Substitutions in a nanobody directed at a bacterial nucleotidyltransferase domain

The site on this bacterial polymerase beta nucleotidyltransferase domain-containing protein poses a mixed chemical problem. Acidic and basic side chains lie close to aromatic and aliphatic ones, so a binder must cover nonpolar surface while giving partners to the polar groups it removes from water.

Target sequence: METLDLEDRYKEFIINSILKIIPNVEIYVYGSRVKGTAVKYSDVDIALKSGEEIPFDTVLKLKAFFSDSTFPYMVDIIDLNSISENFKNRIQKDLFKIY

Starting nanobody (VHH) sequence: QVQLVESGGGLVQAGGSLRLSCAASGLTSSRYDMAWFRRAPGKEREFVAAIIRGLDSTYYADSVKGRFTISRDHAKNTVSLQMNSLRPEDTAVYYCAAGRAVFSKHLIEDDWYSYWGQGTRVTVSA

The two are predicted to dock like this:
């Protein structure tokens, strides 16, 4: 049984912050925090899905926002519409929808 | 439609230099993260270097850092790998790869990249 290793307050911060920049998007977590292998300072791996490919500058803006914030973890953000099919297939079973 | 073609491989003595080139067609390389990977005989393909779209930030595997330099020529739509101070363990087939994603920690993973060249062989003799 997979569970999300992330405090609800941090999950809500992620959701609210992303929606301010991309109002119509699905938000997933993947990686160590879904697989049960996270350690104290593990990154938060975020995957986004919109109706279309998210502009490059928009995703960079999101990464910069989290880097400049008081959020305690490094955040990695990918767009499910722009990654390779092989990578998407590798992570597909570990996507945990948070929004 | 998309084609990546590597060139510049060959035989070189240890301590020598080679410059690899990757010519892209069917895509504009400046809109992609471009990377070099290599595969030595009997080994899995491993990351060598990447140049990230946008500001052309560069990243290198520890084994090549300080010896190899990746660069991009926007006008010629090519990516190059300058390889200096070559060692026998650099012997491999070198592959050019292209991915279209925002900068990510996954840039060192070969399944991140959507397009691949067929490779150019580099042999470094003792």
């Amino acid at each position: 049984m997979e569970t999300l290793d992330l405090e609800d307050r941090y999950k809500e911060f992620i959701i609210n912050s992303i929606l301010k920049i991309i109002p119509n998007v699905e938000i997933y977590v993947y990686g160590s925090r879904v697989k049960g292998t996270a350690v104290k300072y593990s990154d938060v791996d975020i995957a986004l899905k919109s109706g279309e490919e998210i502009p490059f500058d928009t995703v960079l803006k999101l990464k910069a926002f989290f880097s400049d914030s008081t959020f305690p973890y490094m955040v990695d953000i990918i767009d499910l519409n722009s990654i390779s099919e092989n990578f998407k297939n590798r992570i597909q079973k570990d996507l945990f929808k948070i929004y | 439609q998309v084609q990546l073609v590597e060139s510049g491989g060959g035989l070189v003595q240890a301590g020598g230099s080679l410059r690899l080139s990757c010519a892209a067609s069917g895509l504009t390389s400046s809109r992609y993260d471009m990377a070099w990977f290599r595969r030595a005989p009997g080994k899995e393909r491993e990351f060598v270097a990447a140049i990230i779209r946008g500001l052309d930030s560069t990243y290198y595997a520890d084994s090549v850092k300080g010896r190899f330099t990746i660069s991009r020529d926007h006008a010629k739509n090519t990516v190059s790998l300058q390889m200096n101070s070559l060692r026998p363990e650099d012997t491999a087939v070198y592959y050019c790869a292209a991915g279209r994603a925002v900068f990510s920690k996954h840039l060192i993973e070969d399944d991140w990249y959507s397009y691949w060249g067929q490779g150019t062989r580099v042999t470094v003799s003792a």

All structures and outcomes here are computed predictions rather than measurements, and real binding may differ. Residues are numbered sequentially along each chain, not by an antibody scheme. The starting binder engages the target mainly through CDR3, with Arg53 contributing from CDR2. Each candidate is made from the best design so far, called the reference, and compared with it.

The first candidate has tyrosine in place of Ser104 and lysine in place of His106, both in CDR3, and is predicted to bind far more weakly than the reference. Ser104 hydrogen-bonds to target Asp76, while His106 hydrogen-bonds to target Tyr30 and rests against target Phe87. The candidate cannot be placed reliably on the target, and the loss cannot be assigned to either substitution alone.

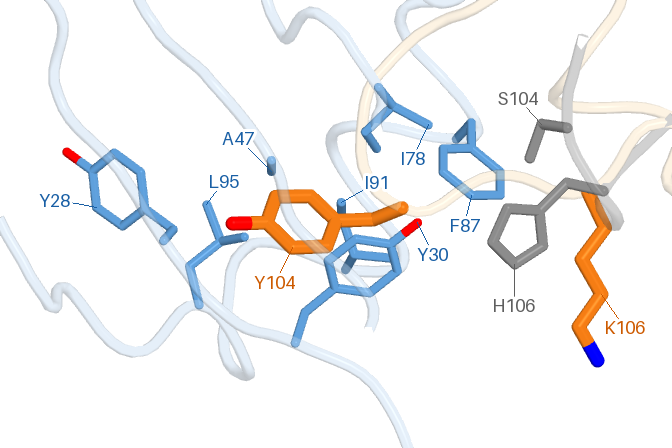
Tyrosine in place of Ser104 and lysine in place of His106, overlaid on the reference pose near target Tyr30, Ile78 and Phe87, with old side chains gray, new ones orange and target residues blue. Here and below, any dashes link polar atoms that lie close in one sampled model; the text counts only contacts that most of the models share.

Introduced together, valine in place of Arg53 and arginine in place of Asp111 produce a large loss in predicted binding. Arg53 lies against target Phe56. Asp111, in CDR3, sits against a target helix at Asn86, Phe87 and Arg90, forming a salt bridge with the last. No dependable pose remains. An arginine facing Arg90 would plausibly be repelled, although the pair does not isolate that effect.

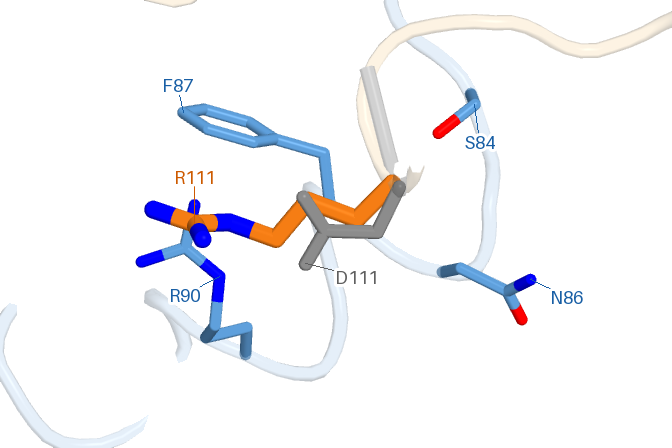
Arginine in place of Asp111, overlaid on the reference pose beside target Ser84, Asn86, Phe87 and Arg90.

With asparagine in place of Lys105 in CDR3, modelled binding moves downward. The lysine forms salt bridges with target Asp43 and Asp45, and its backbone hydrogen-bonds to target Asp76. The new pose is uncertain, but a shorter, neutral amide is presumably a poor partner for this cluster of carboxylates.

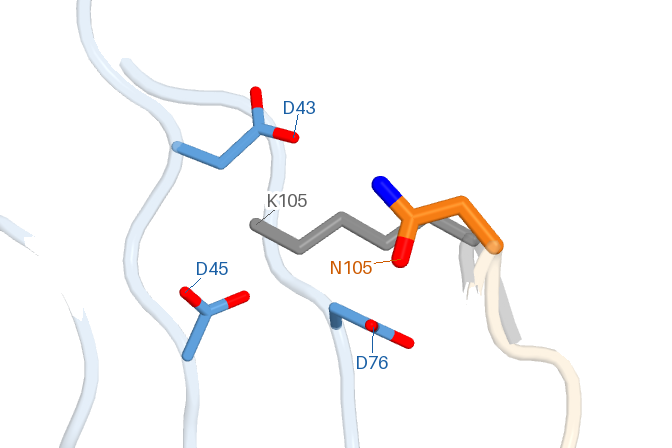
Asparagine in place of Lys105, with target Asp43, Asp45 and Asp76.

The predicted effect of tyrosine in place of Glu109 in CDR3 is a large reduction in binding. The glutamate shares target Arg90 with binder Asp111 as a salt-bridge partner. Tyrosine lacks the negative charge, which may be why no well-defined complex emerges.

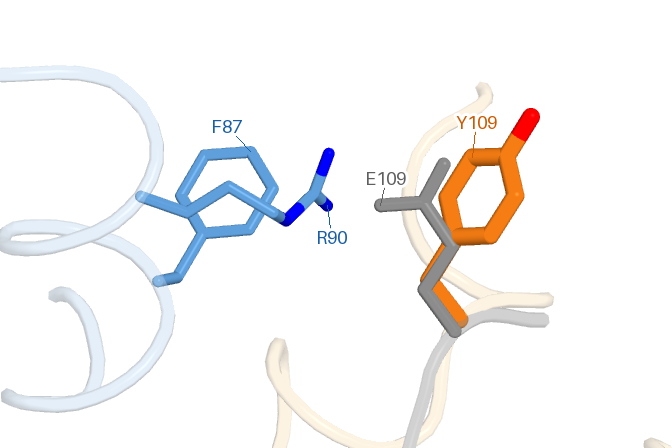
Tyrosine in place of Glu109, near target Phe87 and Arg90.

Compared with the reference, the binder carrying aspartate in place of Phe103 shows a large loss of predicted affinity. This CDR3 residue makes a backbone hydrogen bond to target Lys63. Although a lysine could pair with aspartate, the candidate has no reliable pose. The cost of desolvating a carboxylate near nonpolar surface may outweigh that attraction.

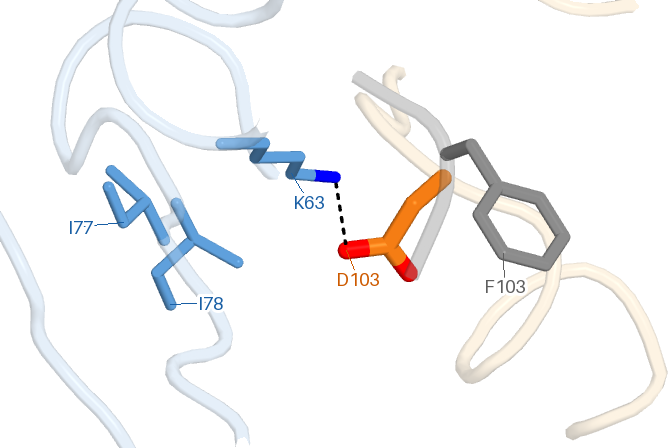
Aspartate in place of Phe103, with target Lys63, Ile77 and Ile78.

A candidate with isoleucine in place of Arg53 is expected to bind about as strongly as the reference and is not retained. Isoleucine lies against target Phe56 as arginine does, while binder Arg100 loses its backbone hydrogen bond to target Ser82. In this background, aliphatic contact at position 53 appears sufficient without a charge.

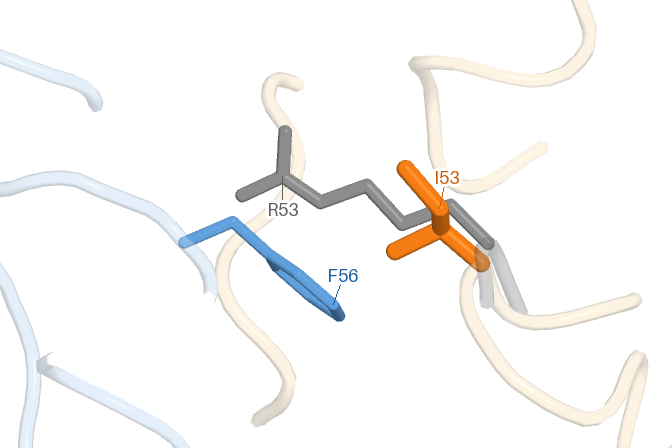
Isoleucine in place of Arg53, beside target Phe56.

Introduced alone, threonine in place of Asp111 produces a loss in predicted binding. Besides pairing with target Arg90, the aspartate makes backbone hydrogen bonds with target Ser84 and Phe87. Threonine cannot keep the salt bridge, a likely reason for the decline, and the pose is too uncertain to show whether the other bonds survive.

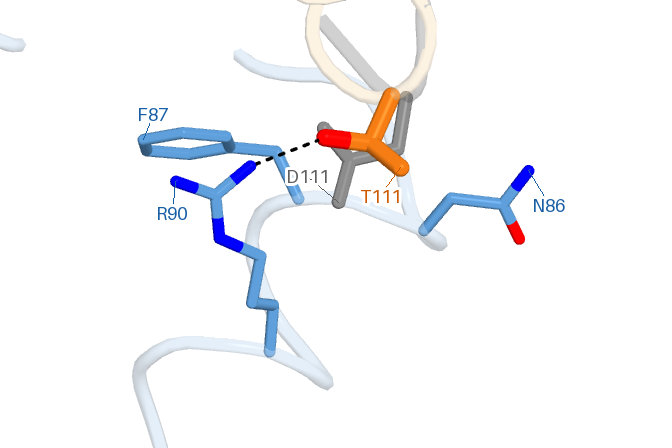
Threonine in place of Asp111, with target Asn86, Phe87 and Arg90.

With glycine in place of Ala101 in CDR3, modelled binding moves upward, and this candidate becomes the reference. Alanine only grazes target Phe56, Ser82 and Ile83, and glycine grazes the latter two. These contacts do not explain the gain, though glycine's wider range of backbone angles may ease the fit of the loop.

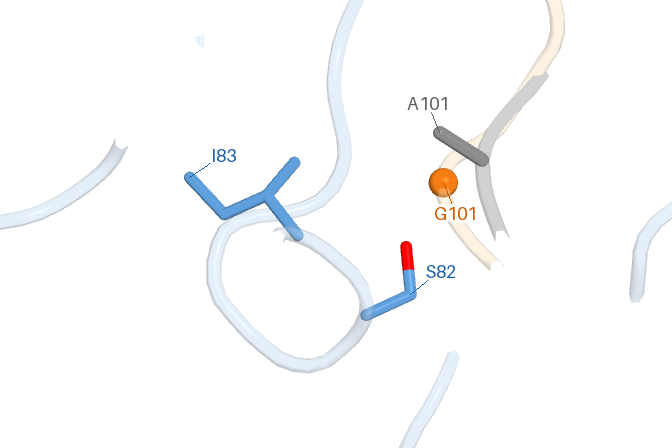
Glycine in place of Ala101, near target Ser82 and Ile83.

The computed effect of tyrosine in place of Arg53 is a reduction in binding. Tyrosine keeps the contact with target Phe56, and binder Val102 gains contact with target Phe56 and Leu60. The cause of the decline is not evident, and added nonpolar contact alone is therefore a poor guide here.

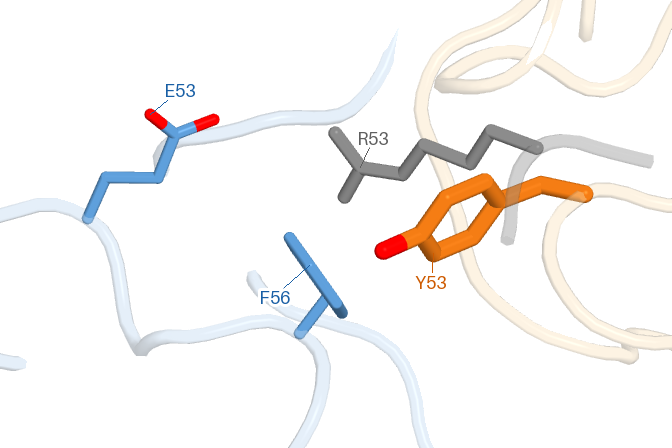
Tyrosine in place of binder Arg53, with target Glu53 and Phe56.

Relative to the reference, the binder carrying isoleucine in place of Glu109 shows a large loss of predicted affinity. Isoleucine cannot form the salt bridge to target Arg90, and its placement is unresolved. An aromatic and an aliphatic replacement both fare badly, which points to the missing carboxylate as the common cause.

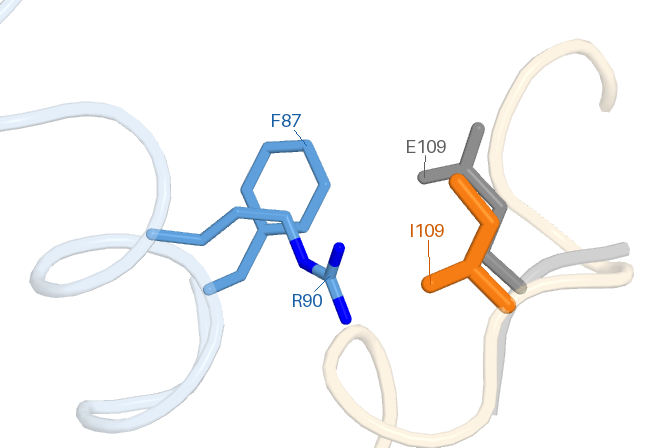
Isoleucine in place of Glu109, near target Phe87 and Arg90.

A candidate with histidine in place of Ser104 is predicted to bind far more weakly than the reference. The small serine hydroxyl reaches Asp76 on a target strand, whereas the histidine variant has no trustworthy pose. Imidazole can also donate a hydrogen bond, but probably not with the same geometry in this space.

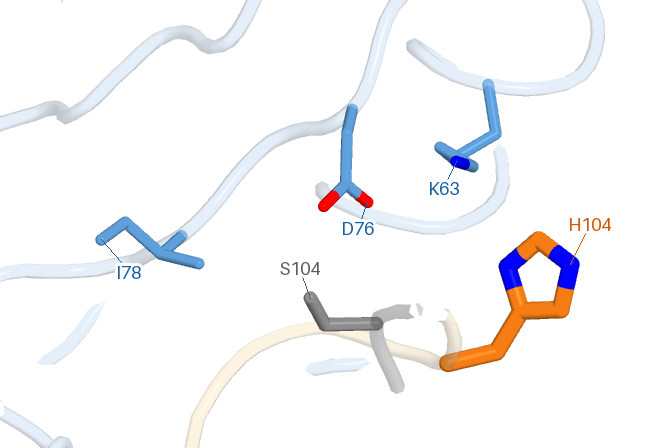
Histidine in place of Ser104, with target Lys63, Asp76 and Ile78.

Introduced into CDR3 of the reference, phenylalanine in place of Arg100 produces a loss in modelled binding. The salt bridge to target Glu53 gives way to contact between the ring and target Ser82, and binder Val102 now meets target Phe56. The new packing apparently does not repay the lost charge pair.

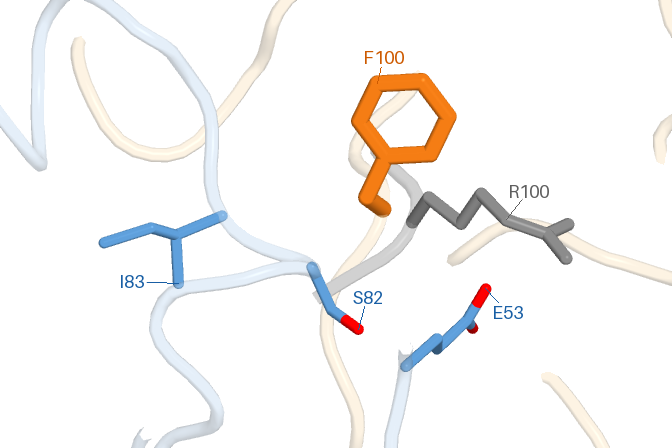
Phenylalanine in place of Arg100, with target Glu53, Ser82 and Ile83.

With phenylalanine in place of Ser104, predicted binding moves downward. The ring leans on target Lys63, and binder Val102 gains contact with target Ile77 and Ile78. However, target Asp76 loses its hydrogen bonds to both the serine and the backbone of binder Lys105. A bulky residue here thus seems to disturb its neighbor's bond as well as its own.

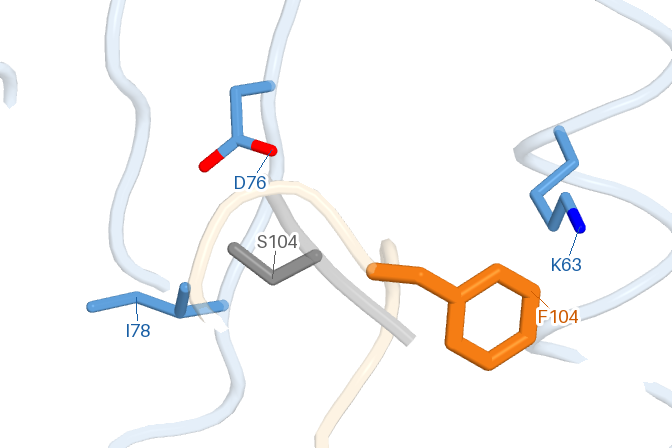
Phenylalanine in place of Ser104, with target Lys63, Asp76 and Ile78.

The predicted effect of glycine in place of Val102 in CDR3 is an improvement, and the substitution is carried forward. Valine rests on target Val59, whereas glycine only brushes target Phe56, Ile77 and Ser82. New contacts arise elsewhere: binder Arg53 forms a salt bridge with target Glu53, binder Leu55 meets target Leu60, and binder Gly101 bonds backbone to backbone with target Asp79. Removing the branched side chain may let both loops settle differently.

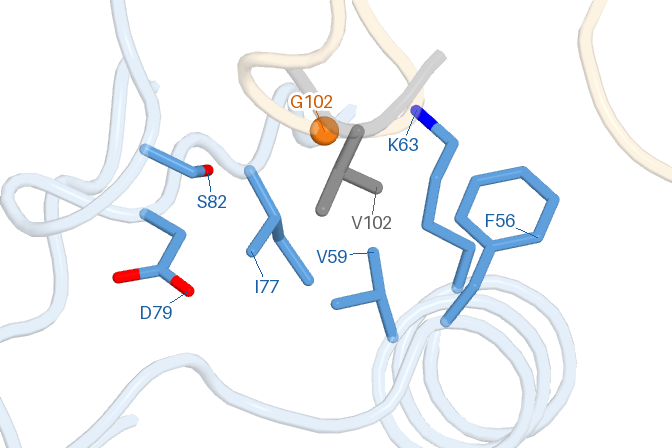
Glycine in place of Val102, among target Phe56, Val59, Ile77, Asp79 and Ser82.

Against this reference, the binder carrying methionine in place of His106 and leucine in place of Tyr113 shows a large loss of predicted affinity. Its pose is undetermined. Tyr113, in CDR3, has only marginal contact with target Ser84, so the histidine's hydrogen bond to target Tyr30 is the more obvious casualty. The tyrosine could nevertheless support the loop's shape, and the two effects are not separated.

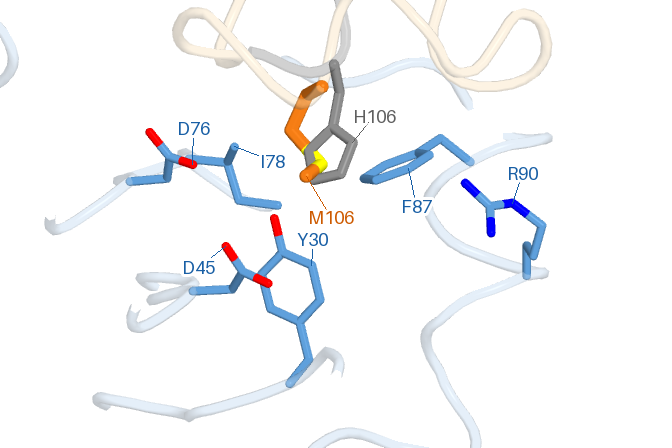
Methionine in place of His106, with target Tyr30, Ile78 and Phe87.

A candidate with threonine in place of Gly99 and valine in place of Phe103, both in CDR3, is predicted to bind far more strongly and becomes the reference. Gly99 has no consistent target contact, and threonine lightly touches target Ser82 and Ser84. Phe103, which by this stage lies against target Phe56, Leu60 and Lys63, gives way to a valine with a backbone hydrogen bond to Lys63. Binder Gly101 switches its backbone partner from target Asp79 to Ser82, binder Arg100 settles against Ser82, and binder Leu55 leaves target Leu60. The loop appears to reseat, but neither substitution can be credited separately.

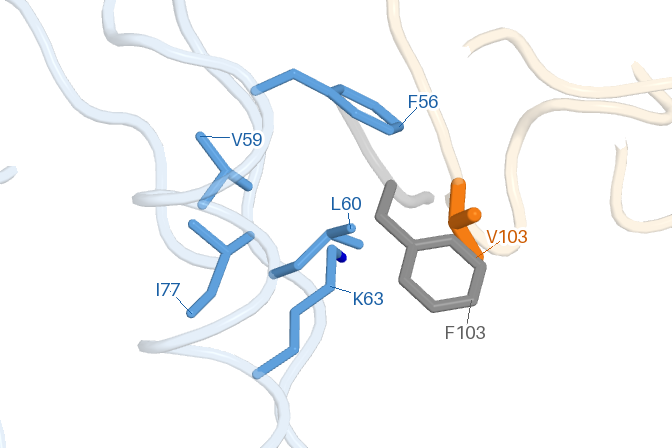
Valine in place of Phe103, with target Phe56, Val59, Leu60 and Lys63.

Introduced together, aspartate in place of Arg53 and aspartate in place of Thr99 produce a large loss in computed binding. In the reference, Arg53 pairs with target Glu53 and contacts target Phe56, while Thr99 skims target Ser82 and Ser84. The candidate has no reliable placement. Repulsion from Glu53 is plausible, though either new carboxylate could contribute.

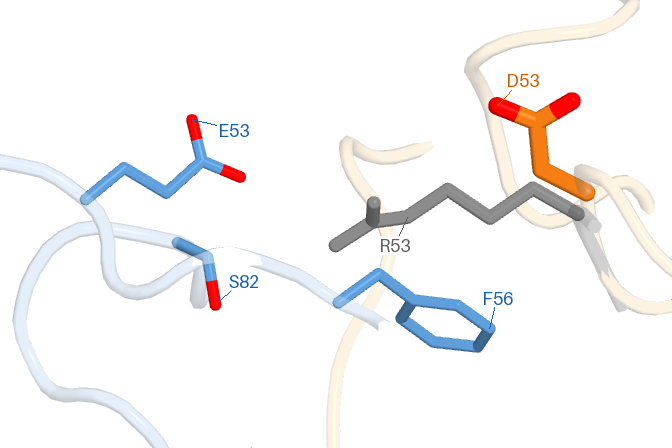
Aspartate in place of binder Arg53, overlaid on the reference pose near target Glu53, Phe56 and Ser82.

With isoleucine in place of Val103, modelled binding moves neither clearly up nor down, and valine stays. Both residues make the backbone hydrogen bond to target Lys63, suggesting that the extra carbon is accommodated but adds little.

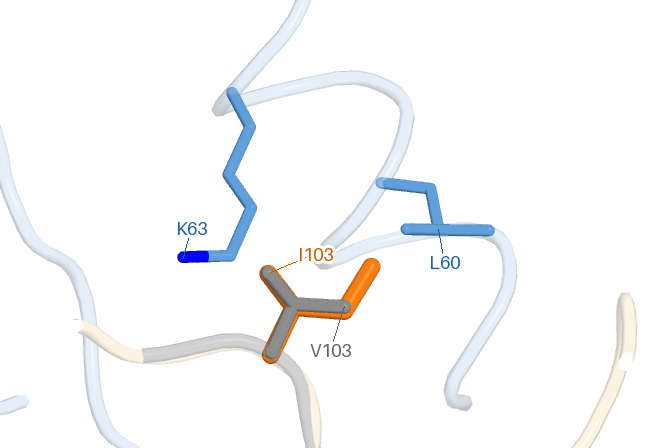
Isoleucine in place of Val103, beside target Leu60 and Lys63.

The predicted effect of tyrosine in place of Arg100 together with proline in place of Gly101 is a large reduction in binding. Both original residues hydrogen-bond to target Ser82 through backbone groups, and the arginine also pairs with target Glu53. No dependable pose results. Tyrosine removes the charge, while proline restricts the backbone and lacks an amide hydrogen, so either could be responsible.

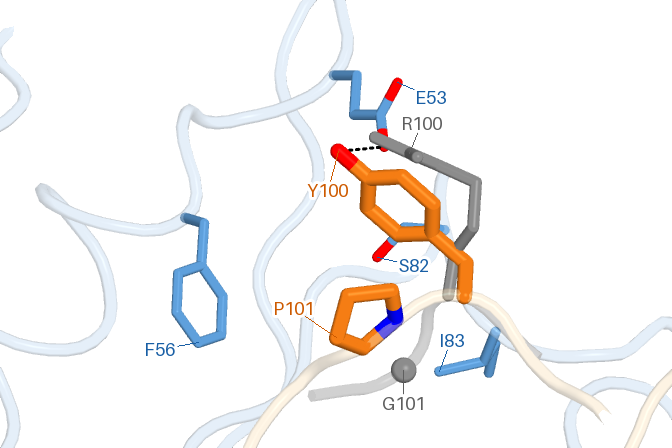
Tyrosine in place of Arg100 and proline in place of Gly101, with target Glu53, Phe56, Ser82 and Ile83.

The best design overall carries threonine in place of Gly99, glycine in place of both Ala101 and Val102, and valine in place of Phe103. It is predicted to bind far more strongly than the starting nanobody, with a confidently modelled interface.

Final sequence: QVQLVESGGGLVQAGGSLRLSCAASGLTSSRYDMAWFRRAPGKEREFVAAIIRGLDSTYYADSVKGRFTISRDHAKNTVSLQMNSLRPEDTAVYYCAATRGGVSKHLIEDDWYSYWGQGTRVTVSA

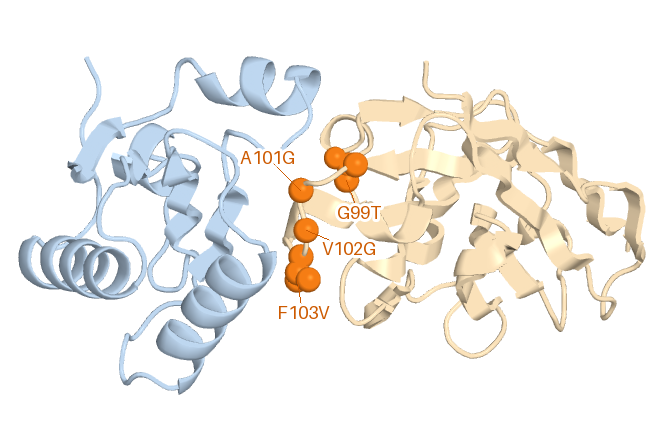
The final complex, with the target pale blue, the binder pale orange and side chains that differ from the start as orange spheres.

For this target, the predictions favor a binder that matches each charged patch: Lys105 for target Asp43 and Asp45, Glu109 and Asp111 for target Arg90, and Arg100 for target Glu53. Binder Arg53 also reaches Glu53 and covers target Phe56, although isoleucine serves about as well in the starting background. Position 104 favors the small serine hydroxyl for target Asp76. Binder His106 bonds to target Tyr30 and binder Trp112 covers target Ile78, Ile83 and Phe87, but neither is tested alone, so their importance is inferred mainly from the modelled contacts.

Between these anchors, the predictions favor compact residues: glycines at binder positions 101 and 102, and valine or isoleucine at 103 in combination with Thr99. They disfavor neutralizing the charged CDR3 anchors, rings at 104, tyrosine at 53 and aspartate at 103. Added packing that costs a salt bridge or the hydrogen bonds to target Asp76 is expected to weaken binding.